Reworking a minibinder against the ribonuclease VapC

The starting design was a 76-residue minibinder of three helices, set against the ribonuclease VapC from Actinomycetes. All structures and effects on binding described here were computed, not measured.

Target: MIYLDSCALVKLIVREKETDALVAFLEARPEQRHVTSELAITEVARVIRRGRCGPQGQALLDEPTFTRLLQAAEKRLDATDQLAVDTTVLKAAGALEEFNIRSLDAIHLASALVLGPSLTSFVTYDDRLRQHAENRGLQATSPS

Starting design: MLRFRGRPPDEAAYRRYQRFVLRNLVEATDALLEIAEYRVRGDRPPSARAREFERRFGPFFAGSLAALEEALRRQR

In silico complex, binder last:
């Protein structure tokens, strides 16, 4: 399995400079399931909604374009297995020894750890989360 | 036991959908917008590619098409 955090999923919804490398990485591993946390439903939607308006509240996207992005996000998530944020995951996240890990990052890391040896890659573009994942022995990567 | 949310019952269809979405998501949603624009405004017929997309993958995107039509109606 390949774990994709919300940042990686956004690069598969909105074309960014890393998108082609990420797509190539995933296509090179066609037998690997794509997996994320159930949190990604919220996190991806929040990124798209924050991107609709500029910092002064000006509309950057018209309603059909914004609706298109929300629909693209839904379809990306439908193509990605979503690990439930249940008591097992929550207890594992709460037990992580990393002193300064943020709660959402702890849930992503715990989700990846509870998936076990079937997880062959942990994909993130957050430098702090990548370092935490590497420290736990995950094969963390940021294809670019 | 690990619990995953909301998998389709047909694994082969799910895998075909996953491979399609990986390479074609932007193009697929552009095709839906093209179809929705024609249904609401009637200005330009959808391209052959957009019609082929709708024929092949329409069941996966039916709700998306309705949402785009509604968004276009709110503009006009």
């Amino acid at each position: 399995m390949i774990y994709l955090d919300s940042c990686a999923l956004v690069k598969l919804i909105v074309r960014e400079k890393e998108t082609d490398a990420l797509v190539a990485f995933l296509e090179a591993r066609p037998e690997q399931r794509h997996v994320t946390s159930e949190l990604a439903i919220t996190e991806v939607a929040r990124v798209i909604r924050r991107g609709r308006c500029g910092p002064q509240g000006q509309a950057l996207l018209d309603e059909p374009t914004f609706t298109r992005l929300l629909q693209a996000a839904e379809k990306r998530l439908d193509a990605t297995d979503q690990l439930a944020v249940d008591t097992t995951v929550l207890k594992a996240a709460g037990a992580l020894e990393e002193f300064n890990i943020r709660s959402l990052d702890a849930i992503h890391l715990a989700s990846a750890l509870v998936l076990g040896p079937s997880l062959t890659s942990f994909v993130t573009y957050d430098d702090r989360l990548r370092q935490h994942a590497e420290n736990r022995g995950l094969q963390a990567t940021s294809p670019s | 036991m690990l619990r995953f949310r909301g998998r389709p019952p047909d694994e082969a269809a799910y895998r075909r959908y996953q491979r399609f979405v990986l390479r074609n998501l932007v193009e697929a949603t552009d095709a839906l917008l093209e179809i929705a624009e024609y249904r609401v405004r009637g200005d330009r017929p959808p391209s052959a590619r957009a019609r082929e997309f709708e024929r092949r993958f329409g069941p996966f995107f039916a709700g998306s098409l309705a949402a785009l039509e509604e968004a276009l109606r709110r503009q006009r």

The binder's N-terminal loop ran beside the target strand spanning Asp81 to Leu83, making backbone hydrogen bonds. Its first helix lay across target helices bearing Val23, Glu27, Arg68 and Ala79, and its third approached the target around Pro64. Each variant changed binder residues in the best design so far and was compared with that design.

With Arg3→Met, in the N-terminal loop, the modelled interface deteriorated sharply. Arg3 had formed a backbone hydrogen bond with target Ala84, and the variant had no reliable placement. Methionine offers the same backbone, so that contact does not explain the result.

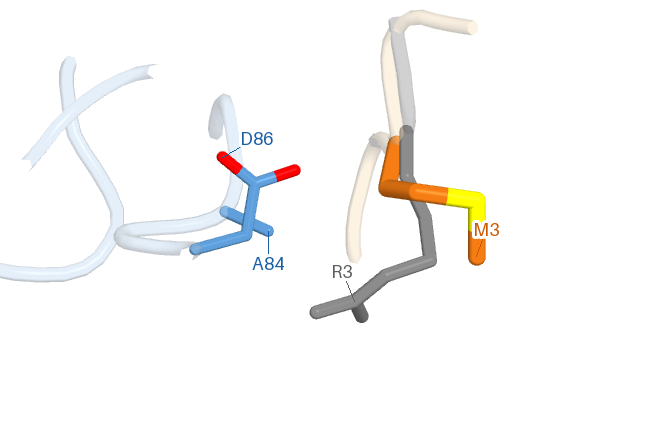
Arg3→Met near target Ala84 and Asp86, with the old side chain gray, the new one orange and target residues blue, as in all the close-ups. Each close-up shows one of several predicted models, with close polar atoms joined by dashes; a bond that most other predictions lack is treated as absent in the text.

Leu25→Phe + Asp30→Ile + Phe61→Trp + Leu68→Gln, spread over all three helices, was far inferior by the score, with no dependable pose. Isoleucine could not replace Asp30's salt bridge to target Arg68, and larger rings may have crowded target Ala72, Lys75 and Arg76.

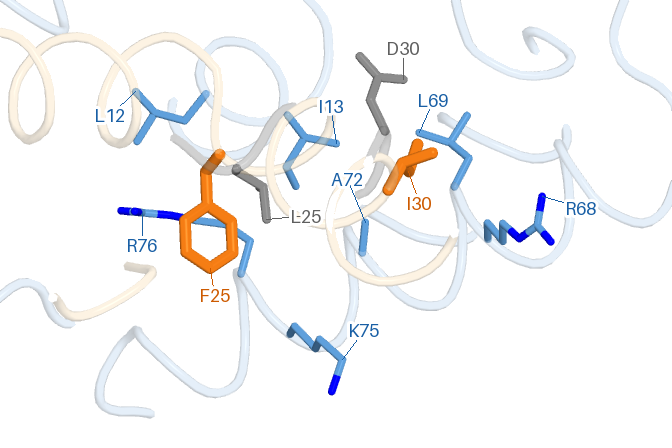
Leu25→Phe and Asp30→Ile among target Ile13, Arg68, Ala72 and Arg76.

For Leu2→Tyr + Glu11→Ser + Val21→Tyr + Leu22→Ile, predicted affinity fell and the placement became uncertain. Serine removed the first helix's charge partner for target Arg33. The other changes reshaped nonpolar side chains that had fitted against target Leu83, Ala79 and Leu26, respectively, so no single cause stood out.

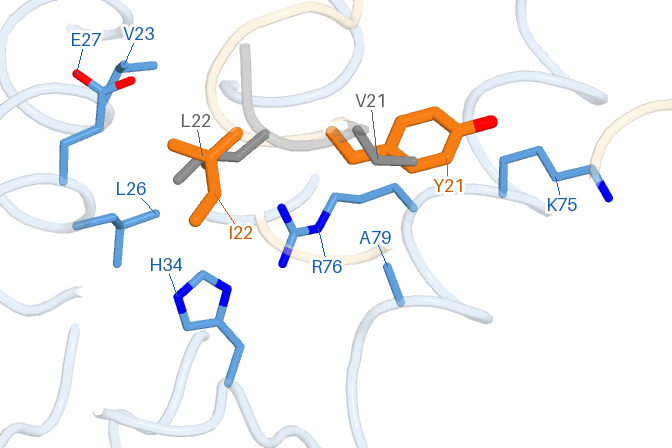
Leu22→Ile and Val21→Tyr beside target Val23, Leu26, Arg76 and Ala79.

After Leu72→Gln, in the third helix, the modelled interface improved, and the change was kept. Leucine had rested on target Pro64, whereas glutamine made no lasting contact. Meanwhile binder Arg15 gained a hydrogen bond to the backbone of target Glu31. Releasing one hydrophobic contact may have let the binder settle better elsewhere.

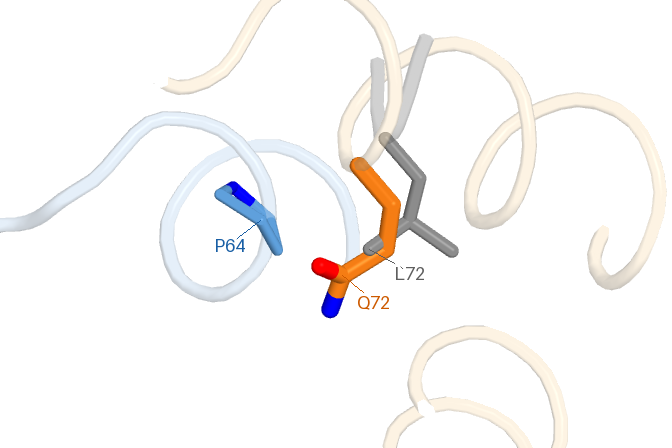
Leu72→Gln next to target Pro64.

Phe4→Val + Arg15→Gln + Gln18→Leu + Arg23→Glu was much less likely to bind, by the model, and no trustworthy complex emerged. In the loop, valine was probably too small to cover target Val35, Leu83 and Leu115 as Phe4 had. The first helix gave up Arg15's reach to the target backbone, and Glu23 put an acid where arginine had paired with target Glu27.

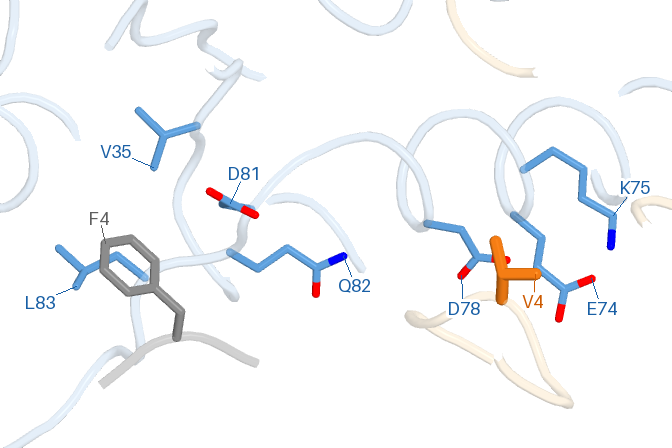
Phe4→Val, overlaid on the earlier design's pose, with target Val35, Asp81 and Leu83.

Leu22→Ala, in the first helix, made predicted affinity fall steeply. Leucine had nestled against target Val23, Leu26 and Glu27. The binder now sat differently, with alanine only grazing target Glu74 and Asp78. This single change suggests that a sizeable nonpolar side chain here helps hold the helix in place.

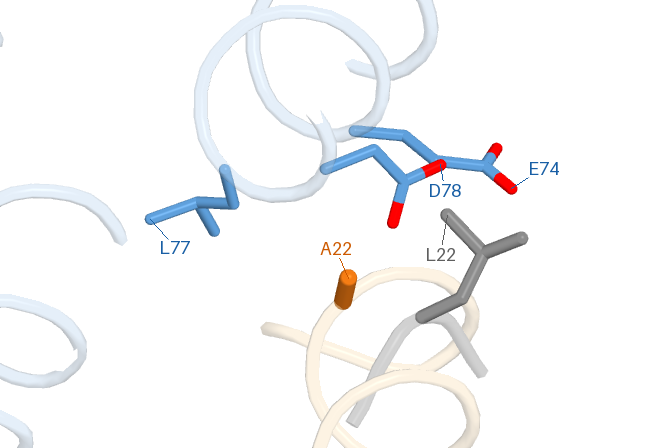
Leu22→Ala with target Glu74, Leu77 and Asp78, the old binder overlaid on the variant's pose.

Arg5→Lys + Leu22→Ile + Val26→Asp + Asp30→Tyr scored as far inferior and left the pose unresolved. Arg5 had lain along target Glu38 and Ile41 and hydrogen-bonded to Gln82, while Asp30 no longer had a regular partner. Replacing Val26 with a charge beside hydrophobic target Ile13 was a plausible cost, though it was not tested alone.

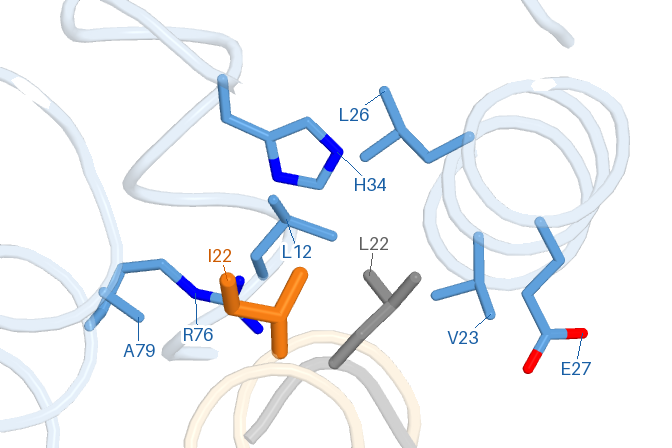
Leu22→Ile, overlaid on the earlier design's pose, with target Val23, Leu26 and Glu27.

The modelled interface deteriorated with Tyr14→Glu + Phe60→Val. In the first helix, tyrosine had touched target Arg33 and hydrogen-bonded to the backbone of Ala79. Glutamate formed a salt bridge with that arginine but also approached target Asp81, a like charge. Val60, in the second helix, gained a backbone hydrogen bond to target Lys75. The new bonds apparently did not repay the lost rings and the repulsion.

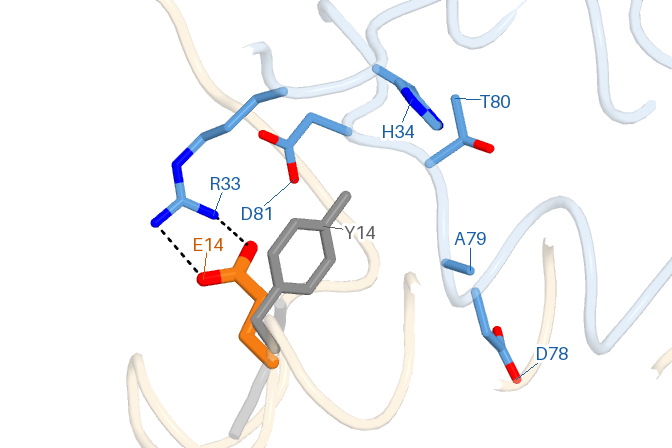
Tyr14→Glu among target Arg33, Ala79 and Asp81.

Predicted affinity rose with Gly6→Asn + Pro8→Ser + Gln18→Arg + Ala50→Leu, and all four were carried forward. Gln18, in the first helix, had simply leaned on target His34. Arginine, longer and richer in hydrogen-bond donors, kept that contact, reached target Ala79 and bonded to the backbone of Pro30 and Gln32. Binder Tyr14 also gained a bond to the backbone of target His34. The two loop changes only brushed the target and Leu50 stayed clear, making Arg18 the likeliest contributor, though an unproven one.

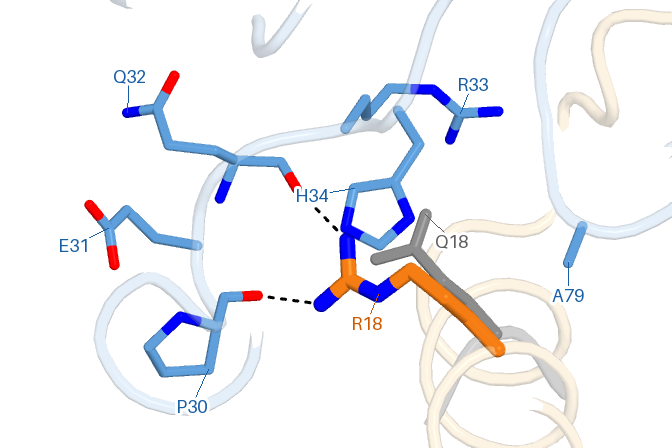
Gln18→Arg with target Pro30, Gln32, His34 and Ala79.

Gln72→Met was far less likely to bind, by the model. Methionine restored the third helix's contact with target Pro64, while binder Tyr17 lost its backbone bond to target Lys75 and Arg18 left target Ala79. As with the original leucine, engaging Pro64 seemed to come at the first helix's expense.

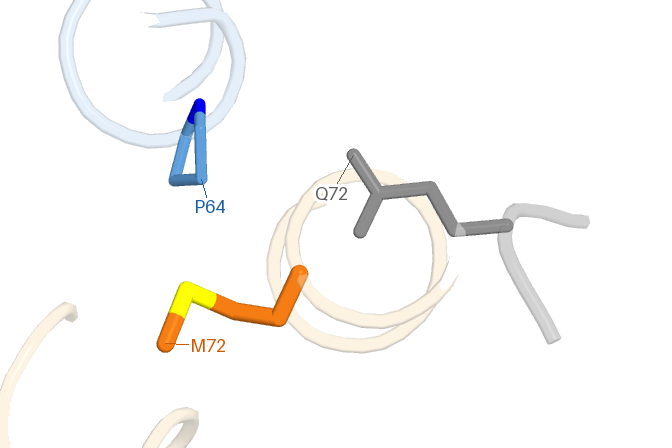
Gln72→Met near target Pro64, the old binder overlaid on the variant's pose.

Ser47→Pro + Gln72→Val was superior by the score and became the best design so far. Neither position, in the second and third helices respectively, held a contact before or after. Elsewhere, binder Phe61 met target Ala72, and the backbone of Ala62 bonded to target Lys75. The benefit was presumably indirect. Valine, like glutamine, stayed off Pro64, so position 72 did not appear to need polarity.

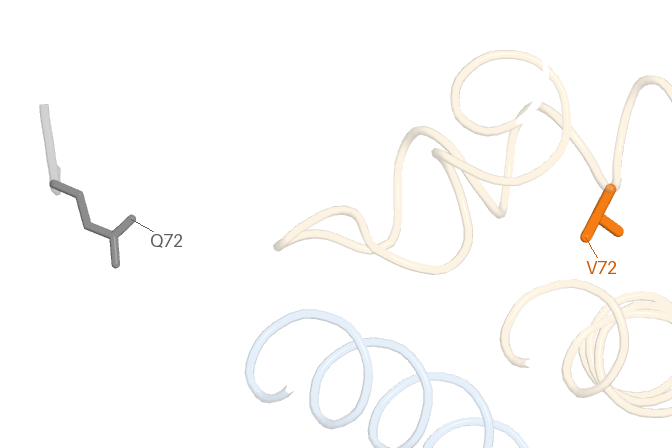
Gln72→Val, the old binder overlaid on the variant's pose, with no target residue near enough to draw.

With Arg23→Lys + Glu27→Ile + Leu33→Met + Phe60→Leu, predicted affinity fell. In the first helix, lysine failed to keep Arg23's salt bridge to target Glu27, perhaps lacking arginine's reach. Met33 retained leucine's contacts with target Leu61 and Leu69, and positions 27 and 60 had been marginal already. Binder Leu65 and Leu68 also drew away from target Lys75.

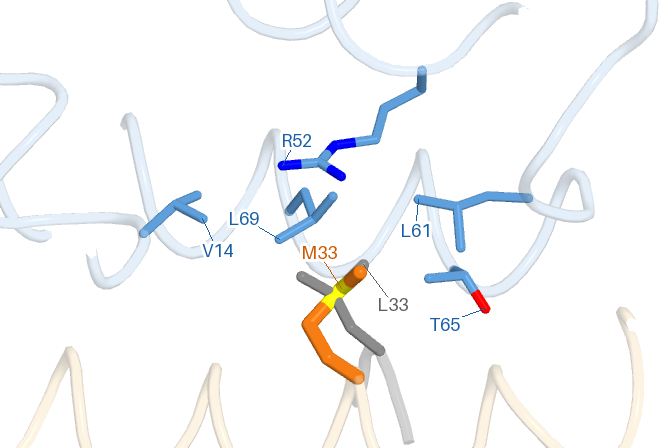
Leu33→Met beside target Leu61, Thr65 and Leu69.

Arg18→Gln + Ala62→Arg was inferior by the score. Glutamine still touched target His34 but lost the backbone bonds to Pro30 and Gln32. In the loop before the third helix, Arg62 traded a hydrogen bond to target Lys75 for a neighboring pair of positive charges. Either could account for the decline.

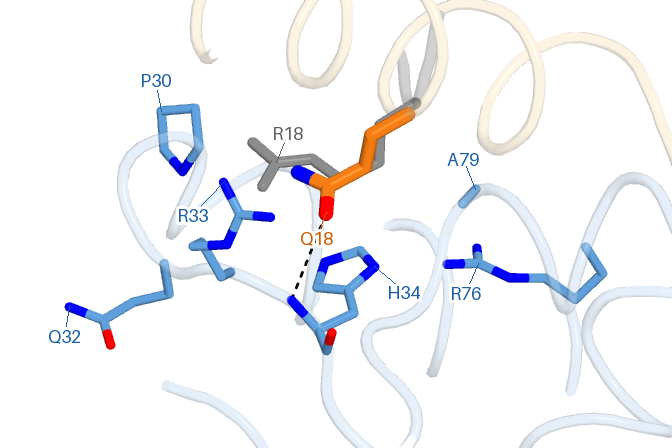
Arg18→Gln with target Pro30, Gln32 and His34.

Under Val21→Tyr + Ala62→Ile, the modelled interface deteriorated markedly. Valine had sat against target Arg76, whereas the bulkier tyrosine lay on Lys75. Ile62 lost alanine's backbone bond to that lysine, and binder Leu65 parted from target Lys75 and Asp78. New hydrogen bonds from binder Tyr17 and Gly63 did not compensate, suggesting little tolerance for bulk here.

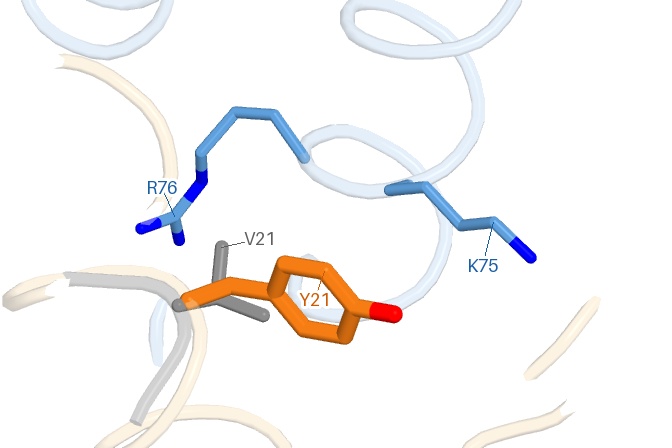
Val21→Tyr beside target Lys75 and Arg76.

Leu25→Val left the design less likely to bind, by the model. From the first helix, leucine had spanned target Ile13, Ala72 and Arg76, and the shorter valine missed the arginine. Binder Phe61 and Ala62 also lost their holds on target Ala72 and Lys75. Leucine's extra length probably filled this space better.

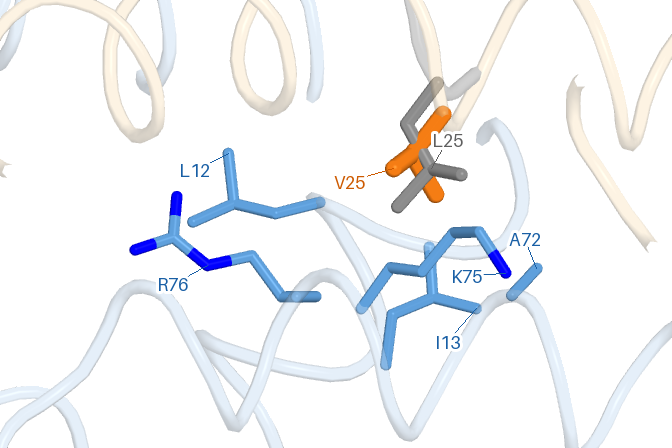
Leu25→Val among target Ile13, Ala72 and Arg76.

Predicted affinity dropped a long way with Arg18→Val + Thr29→Ile, and the model could not place the binder with confidence. Both first-helix side chains had hydrogen-bonded to target backbone, Arg18 at Pro30 and Gln32, and Thr29 at Ile13. Their purely hydrocarbon replacements could not supply those bonds.

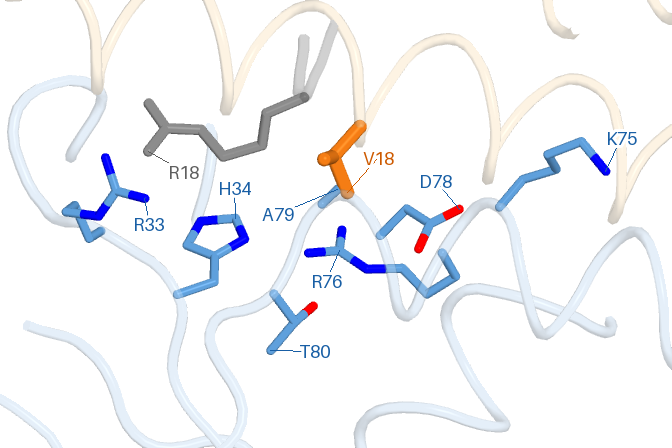
Arg18→Val, overlaid on the earlier design's pose, with target Arg33, His34 and Ala79.

For Arg3→Tyr + Phe61→Ser, the modelled interface deteriorated. Tyrosine preserved the loop's backbone bond to target Ala84. In the second helix, however, serine abandoned Phe61's contacts with target Arg68 and Ala72, and binder Glu54 lost its salt bridge to that arginine. The missing ring was the more evident suspect, although the earlier methionine result left position 3 in question too.

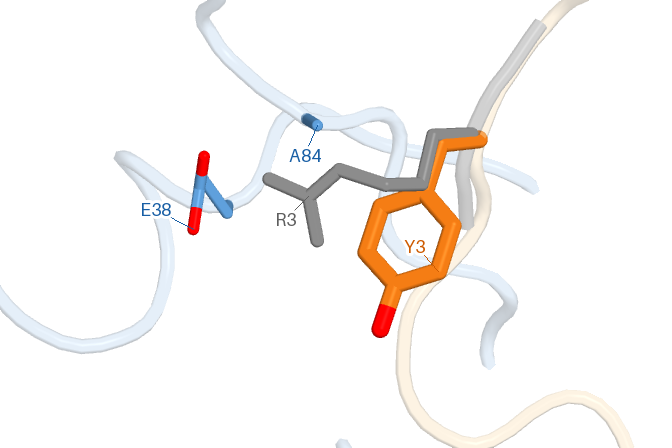
Arg3→Tyr near target Glu38 and Ala84.

The best design overall carried Gly6→Asn + Pro8→Ser + Gln18→Arg + Ser47→Pro + Ala50→Leu + Leu72→Val. It was far superior to the start by the score, and its interface was modelled with confidence.

Final design: MLRFRNRSPDEAAYRRYRRFVLRNLVEATDALLEIAEYRVRGDRPPPARLREFERRFGPFFAGSLAALEEAVRRQR

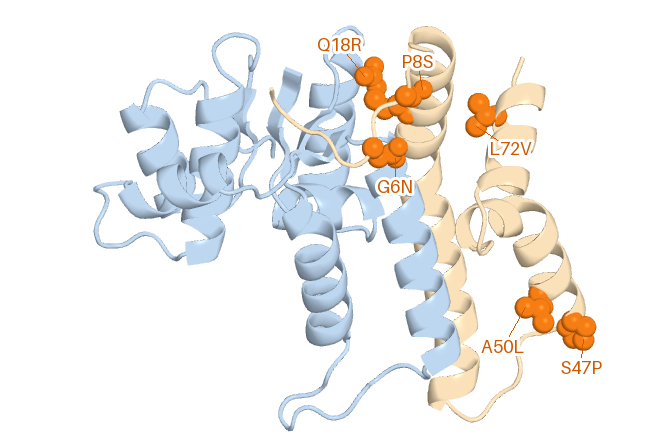
The final complex, with the target pale blue, the binder pale orange and side chains that differ from the start as orange spheres.

Against this target, the predictions favored a loop paired with the exposed strand and a first helix combining nonpolar fit with backbone hydrogen bonds. Single changes supported arginine over methionine at binder position 3, and leucine over smaller residues at 22 and 25, facing target Leu26 and Ile13. Grouped changes pointed less firmly to aromatic rings at 4, 14 and 61, compact residues at 21 and 62, and valine at 26. They also favored Arg18 and Thr29 as donors to the target backbone, and Arg23 opposite target Glu27. The predictions argued against acids near target Asp81 or Glu27, a positive charge beside target Lys75, and a long hydrophobic side chain at binder position 72 reaching for target Pro64.